# Editing a minibinder against small nuclear ribonucleoprotein E

The target is small nuclear ribonucleoprotein E from Effrenium voratum.

Target sequence: MAISNKKLQKIMTLPINQIFRYLQNRSRVQVWLHEQADLRIEGRILGFDEYMNLVIDDAEEIMVKKKTRRAIGRILLKGDNICLMMNTGA

Starting binder sequence: GPPYFNLPFLVQDDNGQEVILFLRLPKSKRSKVYRFFFGDGDEGEEFEVPLDEFLKMLKKKIKEVEKDPALKNLHRTLQDLYDDVLEYKKQQ

Predicted structure:
Amino acid sequence: MAISNKKLQKIMTLPINQIFRYLQNRSRVQVWLHEQADLRIEGRILGFDEYMNLVIDDAEEIMVKKKTRRAIGRILLKGDNICLMMNTGA
Amino acid sequence: GPPYFNLPFLVQDDNGQEVILFLRLPKSKRSKVYRFFFGDGDEGEEFEVPLDEFLKMLKKKIKEVEKDPALKNLHRTLQDLYDDVLEYKKQQ
């Protein structure tokens, strides 16, 4: 069955509200970066701006191939470099 | 600045996991577009998304997600999204 316009809009709407929820709930998120496929950042969002620059606290650097984690404290991620963001599972 | 917008899109997989994709879509491209309305009722904002560029960038994202076996459900969801958007484009 072909995708409806309403379903497509739901899939593609309101990502900013979800990011606000991550901030409000202090959710731990995993962030992928463009052009750095082996590196992921995981941490809690402290704030963001209209350019999606993120301040991430309790951040960990994750090296996917090595399967290692390194604590890196509080960092700024430039919005232009963000590739994917998700809540970490339990 | 860069010749693109890095735009967020909210996707939900079959388990209810919410994922925000950031796709680099070119500025000022006015070929075949889908107009999205962000908001509730009449209080939202309308954005133009070039469907060919969306599909191209989504395919790149699918290849990245494919590499992580823990994201098997997301990968399936993104493949389905790709096919759905492609079908939608064909109907336009």

Every structure and binding effect described here is predicted by computation, not measured.

## The binder's second strand

Problem: Step 1 makes p.Phe22Gln and p.Glu87Gln in the binder. Phe22, in strand 2, rests against target Met52, Ile82, Cys83 and Met85, while Glu87, in helix 2, touches target Ala2. What happens?

Solution: Predicted binding is stronger, and both edits enter the running best. The pose shifts. Gln22 keeps the backbone pairing with target Cys83 and adds hydrogen bonds involving His34 and the backbone of Gly79 and Ile82. Gln87 has no stable contact. The new polar bonds may help, but this step cannot separate the edits.

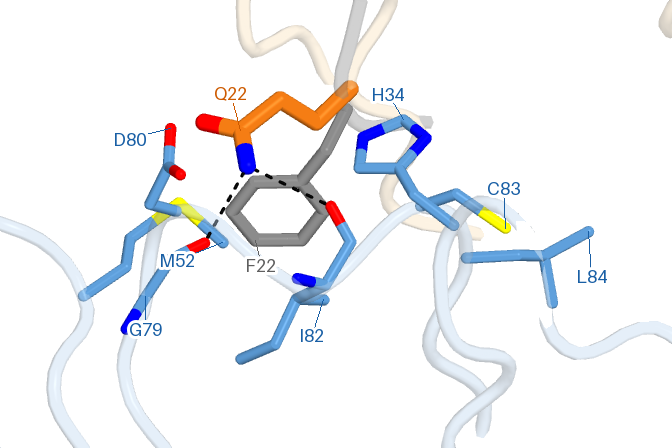
Binder p.Phe22Gln, with the old side chain gray, the new one orange, and target residues including His34, Gly79, Ile82 and Cys83 blue. Dashes in these pictures mark polar contacts in a single prediction; some don't hold up in repeat predictions, and the text doesn't count them.

Problem: Step 2 combines p.Gln22Phe, at that hydrogen-bonding position, with p.Phe37Thr in strand 3, where Phe37 lies against target Gln9. How does the pair fare?

Solution: Predicted binding is much weaker. Phe22 regains its hydrophobic contacts but gives up the bonds to target Gly79 and Ile82, and Thr37 only grazes target Met12. Either edit could contribute.

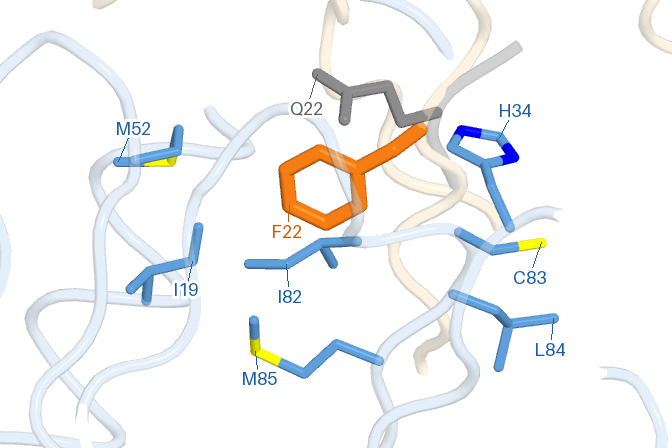
Binder p.Gln22Phe near target Met52, Ile82, Cys83 and Met85.

Problem: Step 3 makes p.Glu18Gly and p.Ile20Asn. Glu18 hydrogen-bonds to target Gln18. Ile20 sits against target Pro15, Gln18, Ile19 and Met85, and pairs with the Met85 backbone. What follows?

Solution: Predicted binding is far weaker, with no reliable pose. Glycine may loosen the strand, and asparagine may suit the largely hydrophobic site poorly, but their effects are not separated.

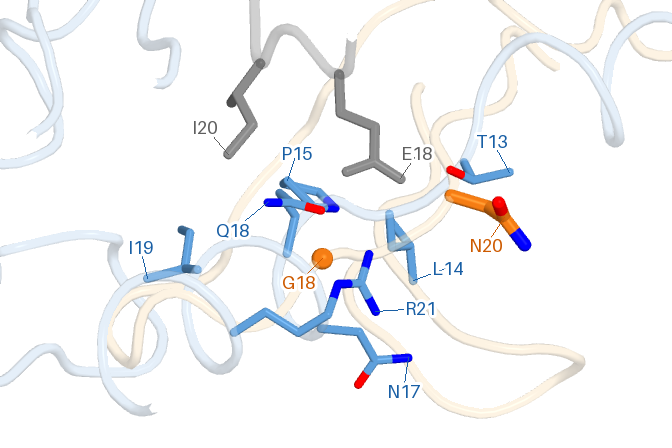
Binder p.Glu18Gly and p.Ile20Asn, laid onto the earlier pose near target Pro15, Gln18 and Ile19.

## Side chains along the first and second strands

Problem: Step 4 is p.Leu10Ile in strand 1. Leu10 pairs with the backbone of target Thr13 and touches Gln18. Does the isomer make a difference?

Solution: Predicted binding is about the same, so the running best keeps leucine. Ile10 contacts target Thr13, Pro15 and Gln18 without the backbone bond, and a few nearby contacts lapse. Its packing may offset those losses.

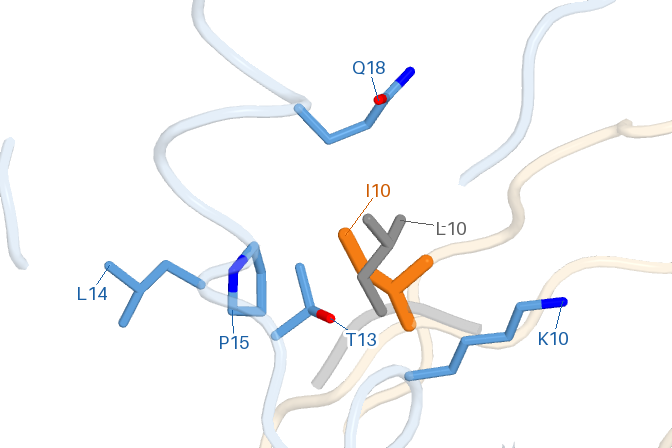
Binder p.Leu10Ile beside target Thr13, Pro15 and Gln18.

Problem: Step 5 pairs p.Arg24Gln with p.Gly39Thr. Arg24 touches target His34, hydrogen-bonds to Asn81 and the Asp80 backbone, and forms a salt bridge with Asp80. Gly39, in a loop, skims target Gln9, Met12 and Thr13. What is the result?

Solution: The design is much weaker in predicted binding. Gln24 retains the His34 contact and backbone bond but loses the salt bridge and the Asn81 bond. Thr39 makes no lasting contact, and binder Tyr4 lets go of target Asp80. Losing the charge or crowding the loop could be responsible.

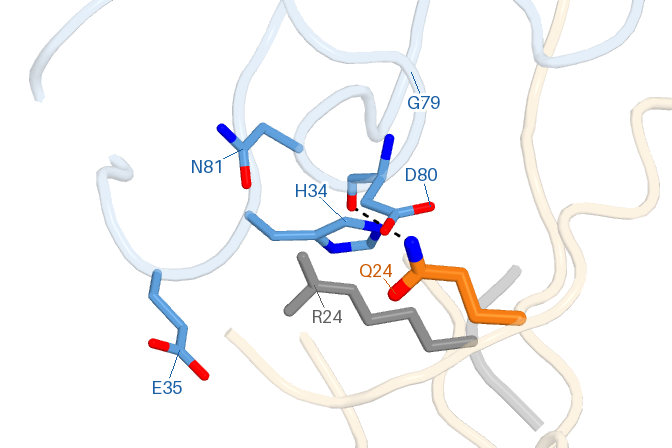
Binder p.Arg24Gln near target His34, Glu35, Asp80 and Asn81.

Problem: Step 6 is p.Val11Gln in strand 1, where Val11 only brushes target Ile11. How does the design respond?

Solution: Predicted binding is far weaker, and no dependable pose emerges. So slight a contact does not explain this. Valine favors strands and may support the binder's own fold.

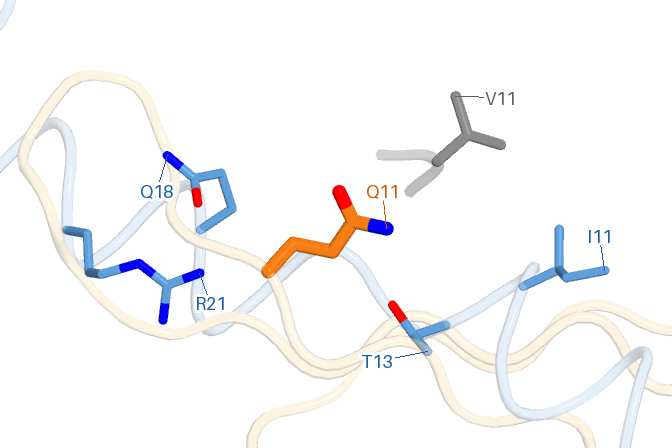
Binder p.Val11Gln, laid onto the earlier pose near target Ile11, Thr13 and Gln18.

Problem: Step 7 is p.Val19Glu in strand 2. Val19 nestles against target Leu84 and Met86. What does a charge do here?

Solution: It leaves predicted binding much weaker, again without a trustworthy pose. Burying a carboxylate against these hydrophobic side chains is probably costly.

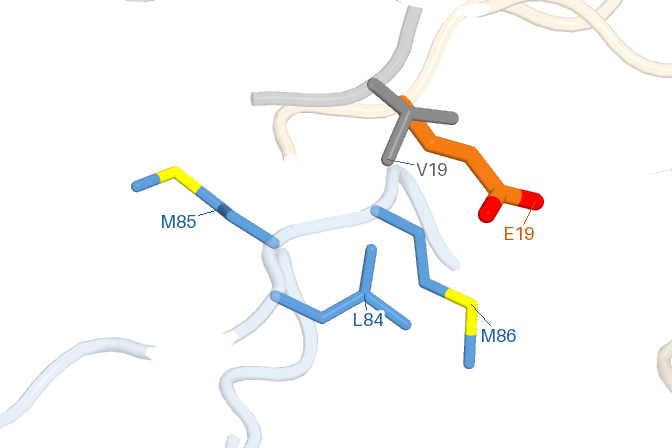
Binder p.Val19Glu with target Leu84, Met85 and Met86.

Problem: Step 8, p.Val19Leu, changes the same valine facing target Leu84 and Met86. What does a larger hydrophobic residue do?

Solution: Predicted binding is far weaker here too. Leu19 touches both residues, but binder Glu18, Gln22 and Arg24 each lose a hydrogen bond. The site seems to need valine's compact, branched shape as well as its hydrophobicity.

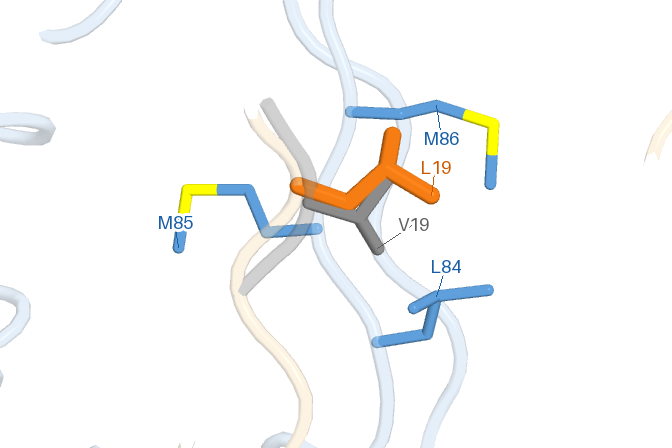
Binder p.Val19Leu against target Leu84 and Met86.

## The helices and loops around the sheet

Problem: Step 9 is p.Leu74His in helix 2. Leu74 makes only glancing contact with target Leu84. What is the effect?

Solution: Predicted binding is much weaker. His74 has no stable target contact, binder Leu71 now reaches target Leu84, and Arg24 loses its bond to target Asn81. These small changes hardly explain the drop, so histidine may disturb the binder's own packing.

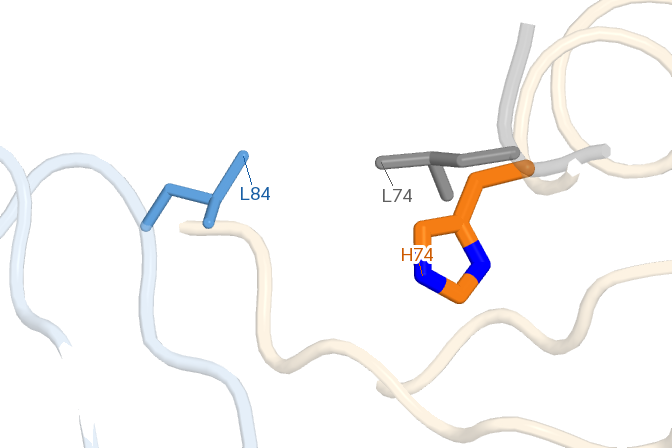
Binder p.Leu74His near target Leu84.

Problem: Step 10 is p.Glu64Leu in helix 1, where Glu64 has no lasting contact with the target. Does the swap matter?

Solution: Predicted binding is stronger, and Leu64 joins the running best. It settles against target Trp32, which binder Leu71 also touches. Covering more of that aromatic ring likely outweighs the loss of the bond from Arg24 to target Asn81.

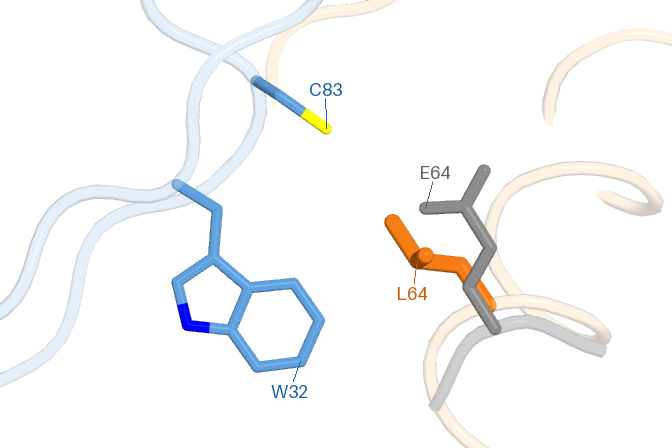
Binder p.Glu64Leu with target Trp32 and Cys83.

Problem: Step 11 combines p.Gln22Phe with p.Asp40Glu. Gln22 bonds to the backbone of target Gly79, Ile82 and Cys83, while Asp40, in a loop, has no regular partner on the target. How does this compare?

Solution: Predicted binding is weaker. Glu40 reaches target Asn17, and Phe22 trades the Gly79 and Ile82 bonds for hydrophobic packing. Binder Tyr4 and Asn6 lose hydrogen bonds to target Asp80. The polar losses may dominate, though two edits are involved.

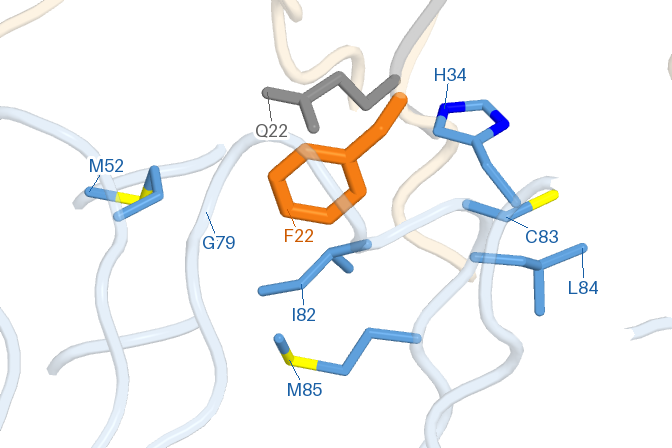
Binder p.Gln22Phe among target Met52, Gly79, Ile82 and Met85.

Problem: Step 12 is p.Gln79Lys in helix 2, at a position with no persistent target contact. What changes?

Solution: Predicted binding is essentially unchanged, and the edit is not kept. Lys79 also stays clear of the target, which probably explains the result, although binder Leu81 gains a contact with target Ile11.

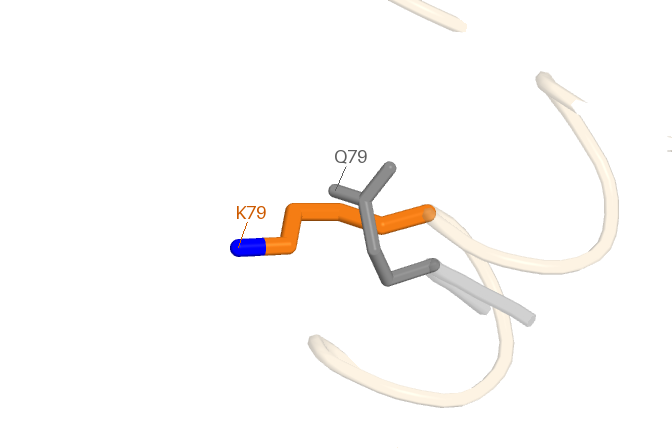
Binder p.Gln79Lys, with no target residue close enough to draw.

## Around target Gly79 to Cys83

Problem: Step 13 is p.Asn6Arg in strand 1. Asn6 hydrogen-bonds to target Asp80. How does arginine compare?

Solution: Predicted binding stays about level, so Asn6 remains. Arg6 lies against target Asp80 without forming a salt bridge and bonds to the backbone of Tyr51 and Gly79. One set of polar contacts apparently substitutes for another.

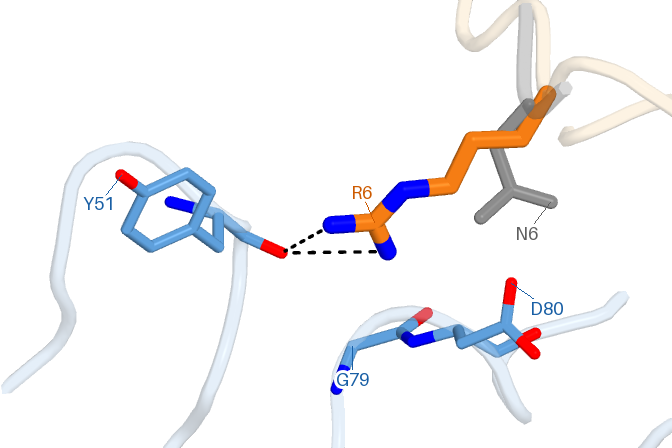
Binder p.Asn6Arg near target Tyr51, Gly79 and Asp80.

Problem: Step 14 makes p.Asn6Arg together with p.Leu10Pro. Asn6 bonds to target Asp80, while Leu10 pairs with the target's Thr13 backbone and touches Pro15 and Gln18. What results?

Solution: Predicted binding is far weaker, and the pose is uncertain. Arg6 alone is neutral, which points to Pro10. Proline lacks a backbone NH, but Ile10 loses the Thr13 bond at no evident cost, so distortion of the strand is the likelier cause.

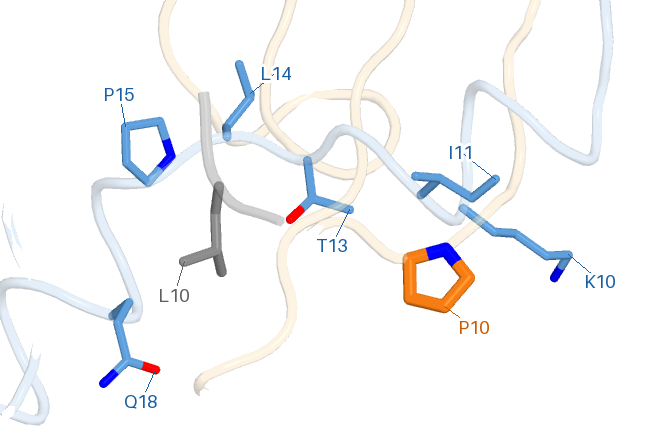
Binder p.Leu10Pro, laid onto the earlier pose near target Thr13, Pro15 and Gln18.

Problem: Step 15 is p.Lys61Tyr in helix 1, where Lys61 leans on target Cys83. What does a ring do here?

Solution: Predicted binding is weaker. Tyr61 touches target Cys83 and Leu84 and bonds to the Cys83 backbone. However, binder Leu10, Gly39 and Gln22 lose bonds to the backbone of target Thr13, Met12 and Ile82, respectively. The bulky ring may nudge the partners out of alignment.

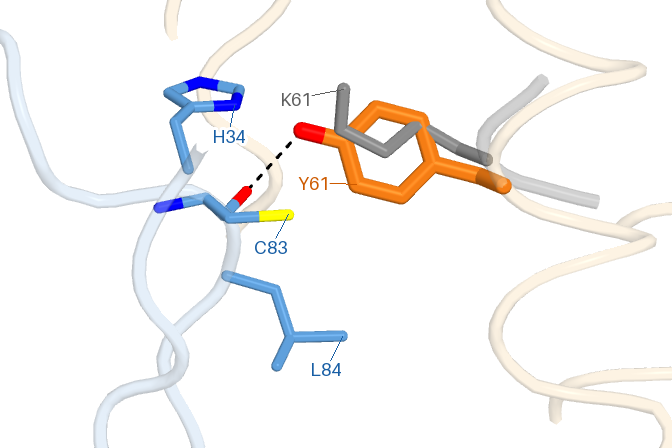
Binder p.Lys61Tyr beside target Cys83 and Leu84.

Problem: Step 16 is p.Gln22Phe alone, replacing the glutamine that bonds to the backbone of target Gly79, Ile82 and Cys83. What is the outcome?

Solution: Predicted binding is weaker, so Gln22 stays. Phe22 keeps the Cys83 pairing and contacts target Met52, Ile82, Cys83 and Met85, but loses the other bonds. Binder Asn6 changes partners, and Leu10 loses its bond to target Thr13. This isolates glutamine's advantage, which probably comes from satisfying exposed backbone groups that a phenyl ring cannot.

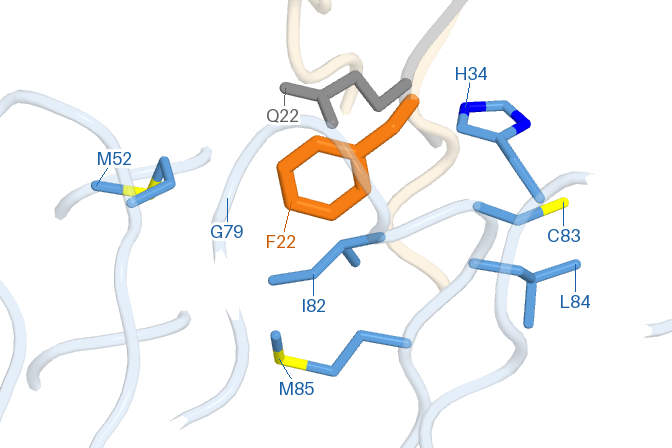
Binder p.Gln22Phe near target Gly79, Ile82, Cys83 and Met85.

## What the target wants

The best design overall comes from step 10 and carries p.Phe22Gln, p.Glu64Leu and p.Glu87Gln. Its modelled interface is confident, and its predicted binding is much stronger than that of the starting design.

Final binder sequence: GPPYFNLPFLVQDDNGQEVILQLRLPKSKRSKVYRFFFGDGDEGEEFEVPLDEFLKMLKKKIKLVEKDPALKNLHRTLQDLYDDVLQYKKQQ

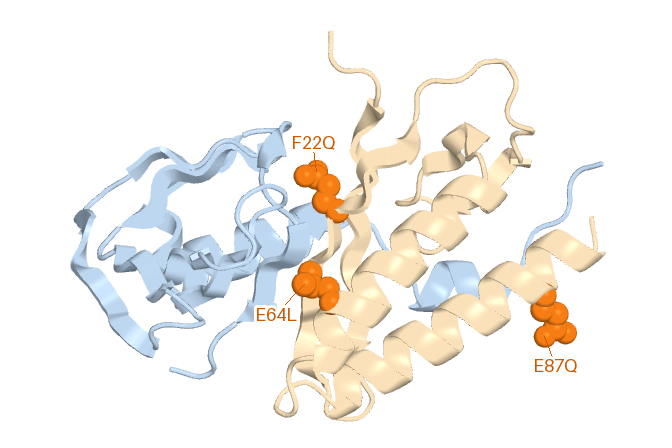
The final complex, with the target pale blue, the binder pale orange and the side chains that differ from the start as orange spheres.

The predictions favor a binder strand that pairs with the backbone of target Cys83 and Met85. Along it, they favor compact Val19 against target Leu84 and Met86, and hydrogen-bonding Gln22 toward target Gly79 and Ile82. Leucine at binder position 64 usefully covers target Trp32.

The best design also keeps hydrophobic Ile20 by target Ile19 and Met85, positive Arg24 by target Glu35 and Asp80, and Phe37 by target Gln9, though these are changed only in paired edits. Binder position 10 accepts leucine or isoleucine, position 6 asparagine or arginine, and position 79 glutamine or lysine.

The predictions disfavor charge or extra bulk at binder position 19, phenylalanine at 22, tyrosine at 61 and, most likely, proline at 10. They also argue against polar replacements for binder Val11 and Leu74, even though both hardly meet the target.